Researcher: A loop tyrosine sits amid the site on our target, a type III secretion effector protein from Pseudomonas, where both CDR2 and CDR3 of a nanobody reach it.

The target sequence is: MPAQAPDHRTGKSNEFLKGTPANKGSKPTDIFRDFYQLTEGNCVTISAIKAAMMRFGHNPYGIYKTIETTDTGYRIVMRDRFKLDITHDELAQAKAGANFGSDRPNDVLVNAQFLYAVSAKRAYLENNDGEANLSFAAAMRSLNDGEYPGQALRRLGLKDFVAPASLHDLLSGAIGTVTGGFHSMAVVDGFLDIYGNKQPLHYRDTNRYAAVGLKLL

The starting nanobody is: QVQLQESGGGLVQAGGSLRLSCAASGRTSSLKAVGWFRQAPGKEREFVATVYLEIGIPVYADFVKGRFTLSRDNAKNMVYLQMNSLKPEDTAVYYCGAASRPGGAYNPNNYDYWGQGTQVTVSS

The two are predicted to dock like this:
Amino acid sequence: MPAQAPDHRTGKSNEFLKGTPANKGSKPTDIFRDFYQLTEGNCVTISAIKAAMMRFGHNPYGIYKTIETTDTGYRIVMRDRFKLDITHDELAQAKAGANFGSDRPNDVLVNAQFLYAVSAKRAYLENNDGEANLSFAAAMRSLNDGEYPGQALRRLGLKDFVAPASLHDLLSGAIGTVTGGFHSMAVVDGFLDIYGNKQPLHYRDTNRYAAVGLKLL
Amino acid sequence: QVQLQESGGGLVQAGGSLRLSCAASGRTSSLKAVGWFRQAPGKEREFVATVYLEIGIPVYADFVKGRFTLSRDNAKNMVYLQMNSLKPEDTAVYYCGAASRPGGAYNPNNYDYWGQGTQVTVSS
Repeated sequence: MPAQAPDHRTGKSNEFLKGTPANKGSKPTDIFRDFYQLTEGNCVTISAIKAAMMRFGHNPYGIYKTIETTDTGYRIVMRDRFKLDITHDELAQAKAGANFGSDRPNDVLVNAQFLYAVSAKRAYLENNDGEANLSFAAAMRSLNDGEYPGQALRRLGLKDFVAPASLHDLLSGAIGTVTGGFHSMAVVDGFLDIYGNKQPLHYRDTNRYAAVGLKLL
Repeated sequence: QVQLQESGGGLVQAGGSLRLSCAASGRTSSLKAVGWFRQAPGKEREFVATVYLEIGIPVYADFVKGRFTLSRDNAKNMVYLQMNSLKPEDTAVYYCGAASRPGGAYNPNNYDYWGQGTQVTVSS
């Protein structure tokens, strides 16, 4: 199907957001295949989103403090109290611009695209890298450069939930991210996410790339 | 366009070792991943191992369990699969595949180029 114009139905279609305030804590059943990085250099943002979804559930209502539907989109208050509005048009741009791969359509993918969009809007408002404030497209591009792993978790509003993680913490089941070889990857239940491929962290050929770790509390 | 050439297959006793090689030529700078699949008669092509070239991180199928090691020589555009502790069930034609984008390593449809295959036969 060709690309569509932004959906005119607000708050009812759930095109951009799957879930309700009542169902906040559902964890993805296969975070590795539900969505993954393709050709955009957004590994830091993807790994942060995967970690957040596994820690708090995939529903953005459980990751942010509050979400309010507005006539033109959504109003978000993050857990660090950062506030922003995002429009349906920005959400549509982010859906295309995130360029997430997936084995099949699923609600986790839709919600990951929502989280990416809100992170891009925060990058816009904070003028990430000095040029993100030029346009929403520029904000999305600012997430593709040499981001630090903690920046993506902070941009989700999770600053107070992040701590350094040892390899032992992660092998023991801590949920978080690792960085090695200039690539950021989610770690979930002792498994490393390599472009959506689930790999045991205890493999020696794999864990030597897990140099700097963060965990979600 | 990219051409892939496998070598190193053959007949080996159970418990033995073989080293498969995949030589890539052509417009190799566009490649993001190079990996190995295998196909036994009457079965679907099965993922074995892939390395993502930009980051050098390998991904292995569960059945490998440390028996196979994937390595590369970037200067020669070579990817190697060292196969140790071979079992009769490892008998298959082994194919080198290459992808111009990252994606699910396990899905052969994500690979744009394929070699002709090399036969590995493991006798009991």

How do they meet?

Modeller: That tyrosine is Tyr195, numbering each chain sequentially rather than by an antibody scheme. The binder's Tyr52, Ile55 and Pro102 lie against it, while its Tyr52, Ile57 and Val59 cover the target's neighbouring Ile194. The target's Asn197, Gln199, Asp205 and Tyr209 supply hydrogen bonds. Every structure and outcome here comes from computation, with nothing measured in an assay.

Researcher: Taking that design as the baseline, what does the CDR2 mutation V59I do?

Modeller: Predicted affinity falls. The binder's Val59 rests against the target's strand residues Ile194, Asn197 and Gln199. Isoleucine keeps the branched, nonpolar character but adds a carbon, so space may be tight. The variant cannot be placed reliably on the target, which leaves that an inference.

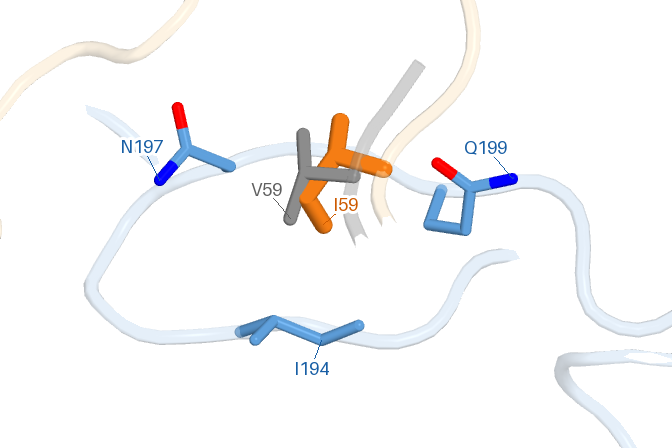
V59I is shown with the old side chain in gray, the new one in orange, and target residues Ile194, Asn197 and Gln199 in blue. Dashes in these pictures mark polar contacts in a single prediction; the text follows the consensus of the predictions, so the two can differ.

Researcher: And V59Q?

Modeller: It gives a large predicted loss. Glutamine is longer than valine and brings a polar amide to a position beside the target's Ile194. Its contacts are uncertain, but both substitutions fit a preference for something compact and nonpolar. Val59 stays.

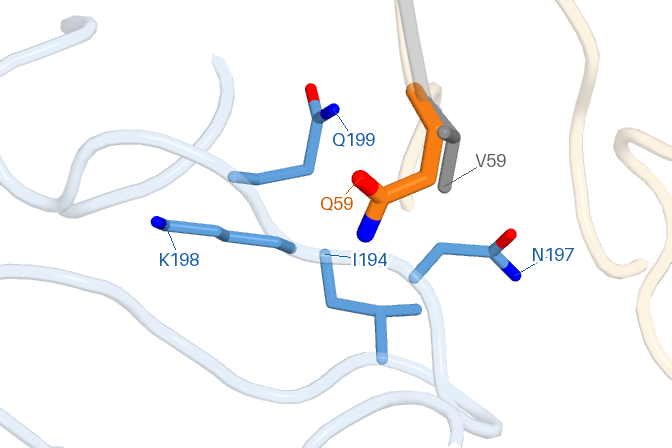
V59Q is laid onto the earlier design's pose beside target Ile194, Asn197, Lys198 and Gln199.

Researcher: What about Y106F in CDR3?

Modeller: It is predicted to destabilize the complex. The binder's Tyr106 lies against target Asn197 and hydrogen-bonds to Gln199. Phenylalanine retains the ring without the hydroxyl, suggesting that the polar tip matters, though there is no dependable pose to confirm it.

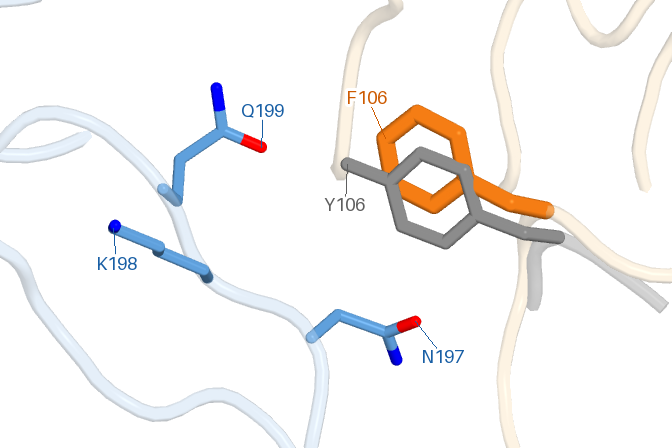
Y106F appears with target Asn197, Lys198 and Gln199.

Researcher: How does Y106R fare?

Modeller: Predicted affinity falls sharply. Arginine can donate hydrogen bonds, but it replaces the ring beside target Asn197 with a flexible, charged chain. How this variant docks is unclear. My inference is that the position needs ring and hydroxyl together, and the baseline keeps Tyr106.

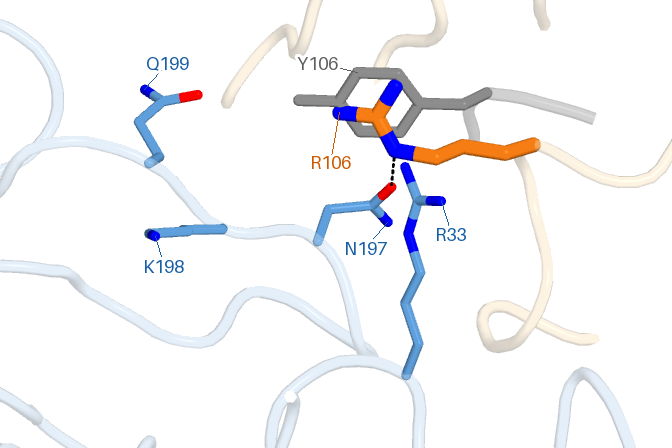
Y106R is drawn among target Arg33, Asn197, Lys198 and Gln199.

Researcher: What happens with P102V, also in CDR3?

Modeller: That is a predicted gain, and it becomes the baseline. Valine touches the same target loop residues as proline, Leu38 and Tyr195. Further along, the binder's Tyr106 acquires hydrogen bonds to the target's Arg33 and Asp103. Proline restricts the backbone, so replacing it may let CDR3 settle differently while preserving a nonpolar contact.

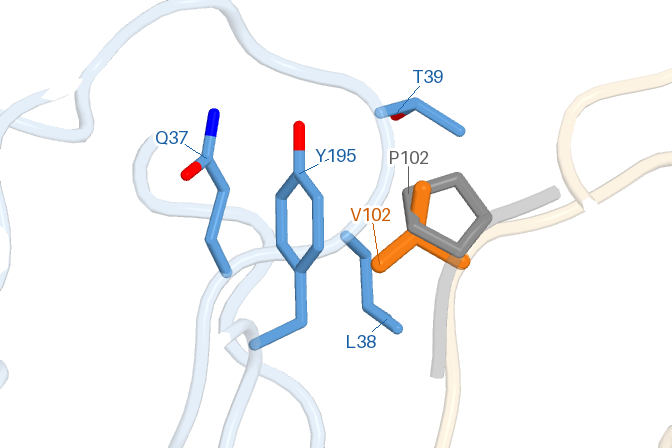
P102V is shown near target Gln37, Leu38, Thr39 and Tyr195.

Researcher: With Val102 in place, what does G103S do next door?

Modeller: It brings a predicted loss. The binder's Gly103 only grazes target Tyr36, Leu38, Tyr195 and Asn197, and serine retains just a faint contact with Asn197. The binder's Tyr106 leaves target Arg33 and Asp103, bonding instead to Gln199 and the Lys198 backbone, while binder Tyr60 gains contact with target Asp205. Even a small side chain seems to rearrange the loop, and the new contacts apparently do not compensate.

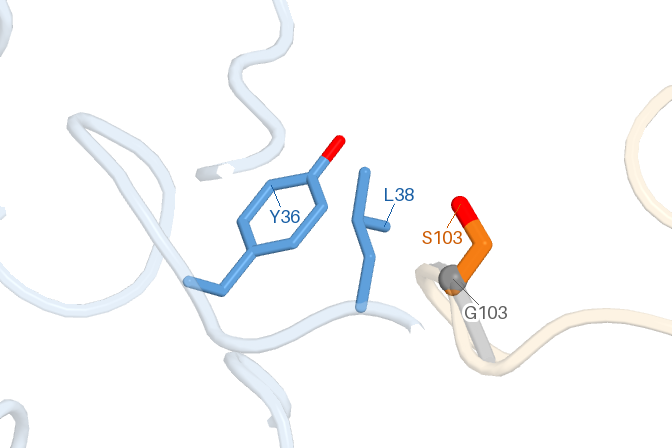
G103S appears beside target Tyr36 and Leu38.

Researcher: And G103D?

Modeller: This is predicted to destabilize the complex greatly. The aspartate presses against target Leu38, a poor partner for a charge. The binder also loses the hydrogen bonds from its Ala105 backbone to target Asn197 and from its Tyr106 to target Asp103. Glycine permits backbone shapes that other residues resist, which could explain both variants. Gly103 remains.

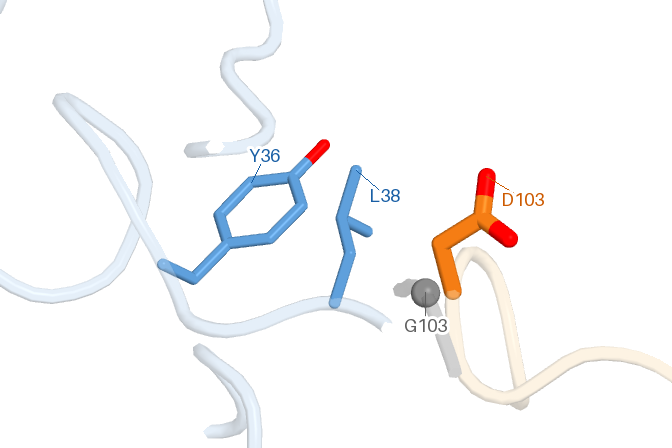
G103D is drawn with target Tyr36 and Leu38.

Researcher: How does the adjacent glycine respond to G104Q?

Modeller: Predicted affinity is essentially unchanged, so the baseline stands. The binder's Gly104 skims target Arg33, Tyr36 and Asn197. Glutamine makes fuller contact with Tyr36, and binder Ile57 picks up target His183. These contacts alone do not explain the lack of benefit.

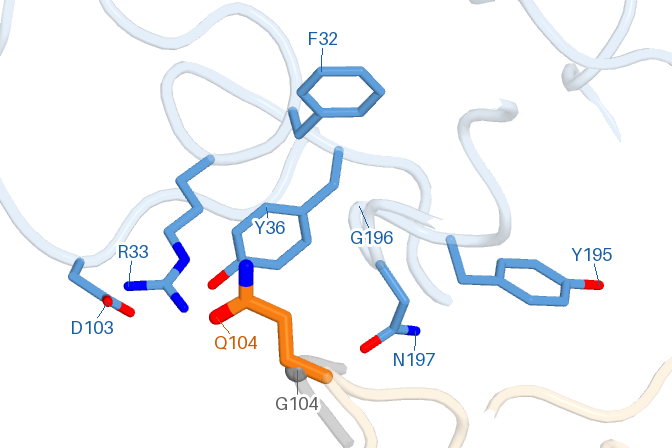
G104Q is shown with nearby target residues including Arg33, Tyr36, Gly196 and Asn197.

Researcher: What about G104L?

Modeller: Predicted affinity rises, and Leu104 joins Val102 in the baseline. Where glycine hardly reaches the target, leucine settles against Tyr36 and Gly196. An aromatic ring and a residue without a side chain offer a surface that a nonpolar group can approach closely. Glutamine reaches Tyr36 too, but the cost of stripping water from its amide may cancel the advantage.

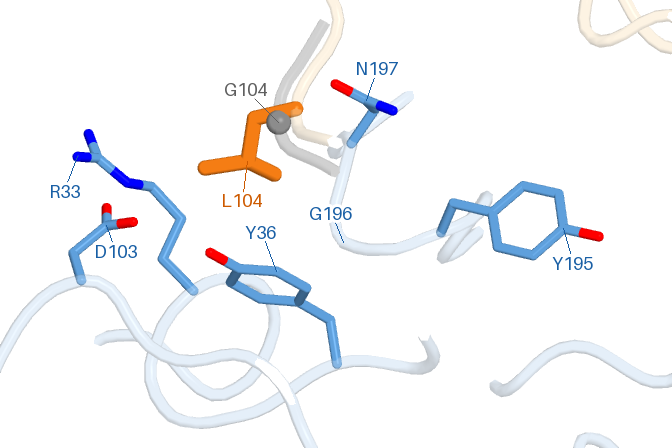
G104L appears among target Arg33, Tyr36, Asp103, Tyr195, Gly196 and Asn197.

Researcher: What does A105G do, one step along CDR3?

Modeller: The result is a predicted loss, so Ala105 is kept. Both residues make the backbone hydrogen bond to target Asn197, so the contacts offer no explanation. Possibly glycine loosens the loop, making its bound shape costlier to hold.

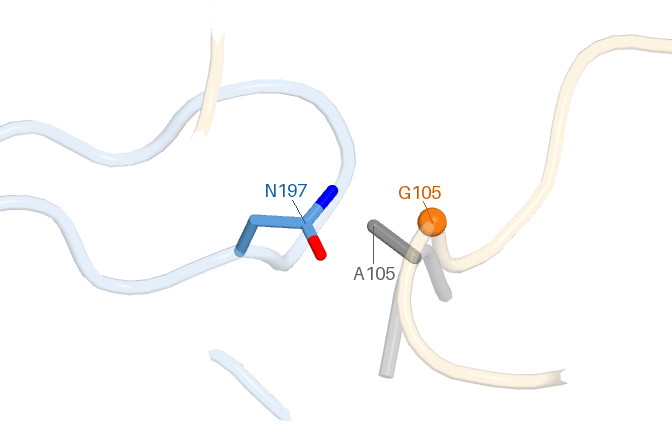
A105G is shown next to target Asn197.

Researcher: Returning to binder position 102, how does V102E fare?

Modeller: Predicted affinity falls steeply, and the mutation is dropped. Valine sits against target Leu38 and Tyr195, where glutamate would bring a charge to a largely nonpolar surface. That mismatch is a plausible cause, although the variant's placement is too uncertain to show it.

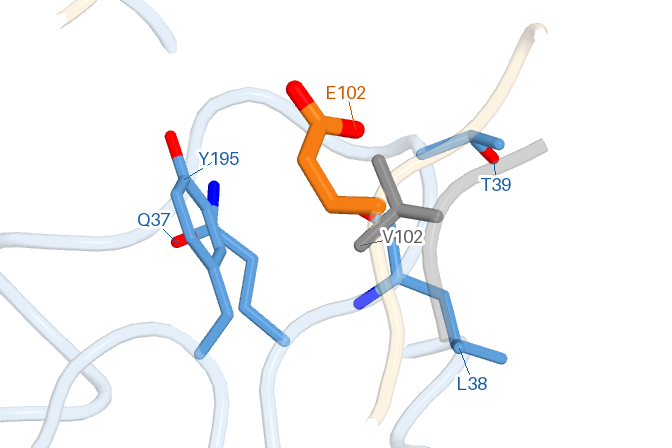
V102E is drawn with target Gln37, Leu38, Thr39 and Tyr195.

Researcher: And Y52N in CDR2?

Modeller: There is a large predicted loss. The binder's Tyr52 spans target Ile194 and Tyr195 while hydrogen-bonding to Asn197. No trustworthy pose emerges with asparagine, but it is probably too short to cover that surface and reach the same partner.

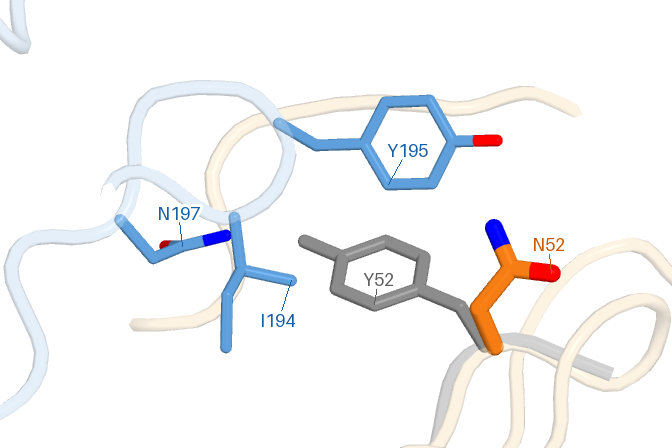
Y52N is laid onto the earlier design's pose with target Ile194, Tyr195 and Asn197.

Researcher: What does Y52M do?

Modeller: It is predicted to destabilize the complex severely, again with no clear docking arrangement. Methionine offers nonpolar bulk for target Ile194 and Tyr195, but neither a flat ring nor a hydroxyl for Asn197. Both replacements suggest that tyrosine's combination of shape and hydrogen bonding matters. Tyr52 stays.

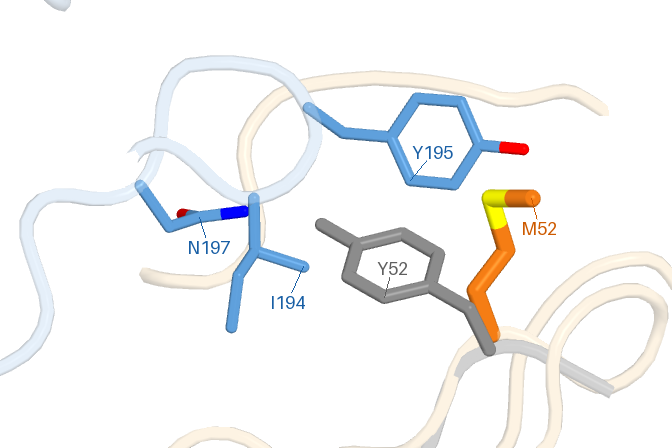
Y52M is overlaid on the earlier design's pose beside target Ile194, Tyr195 and Asn197.

Researcher: What about V102L in CDR3?

Modeller: It is predicted to stabilize the complex and becomes the baseline. Leucine meets target Leu38 and Tyr195 just as valine does, so no new partner accounts for the change. Its longer nonpolar side chain may fill that space better than valine or proline, without glutamate's charge.

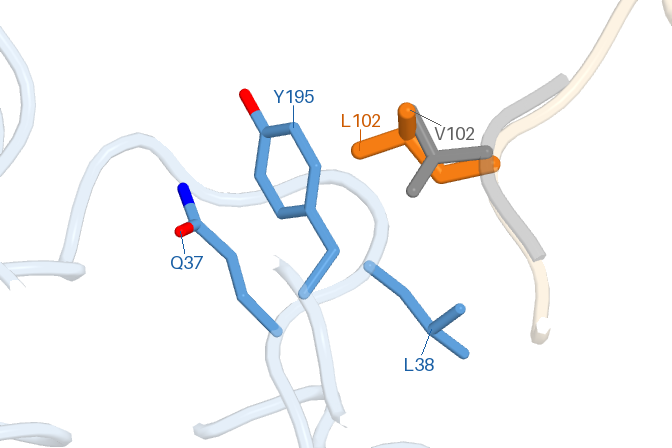
V102L appears with target Gln37, Leu38 and Tyr195.

Researcher: Which design is best overall?

Modeller: The one carrying P102L/G104L, with a large predicted gain over the start and a confidently modelled interface.

Its sequence is: QVQLQESGGGLVQAGGSLRLSCAASGRTSSLKAVGWFRQAPGKEREFVATVYLEIGIPVYADFVKGRFTLSRDNAKNMVYLQMNSLKPEDTAVYYCGAASRLGLAYNPNNYDYWGQGTQVTVSS

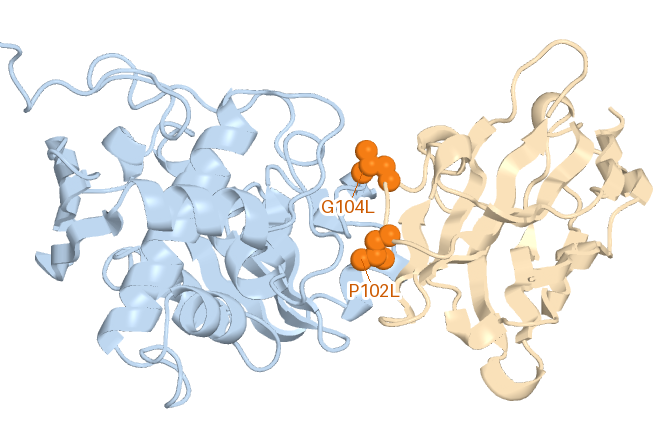
The whole final complex is shown with the target in pale blue, the binder in pale orange, and the side chains changed by P102L/G104L as orange spheres.

Researcher: So what does this target want from a binder?

Modeller: The predictions favor nonpolar cover around the target's Ile194 and Tyr195, edged with hydrogen bonds. In CDR2, that means tyrosine at 52 and compact valine at 59. The binder's Ile55, Ile57 and Pro58 extend the contact surface, while its Gly56 and framework residues Tyr60 and Lys65 add hydrogen bonds, though no variant tests those positions.

In CDR3, they favor leucine at 102 against target Leu38 and Tyr195, and leucine at 104 against target Tyr36 and Gly196. Alongside these belong the binder's Gly103, its Ala105 with a backbone bond to target Asn197, and its Tyr106, which ends up resting against and hydrogen-bonding to target Arg33. On the binder, they disfavor negative charge at 102, serine or aspartate at 103, glycine at 105, larger side chains at 59, and giving up the tyrosine at 52 or 106.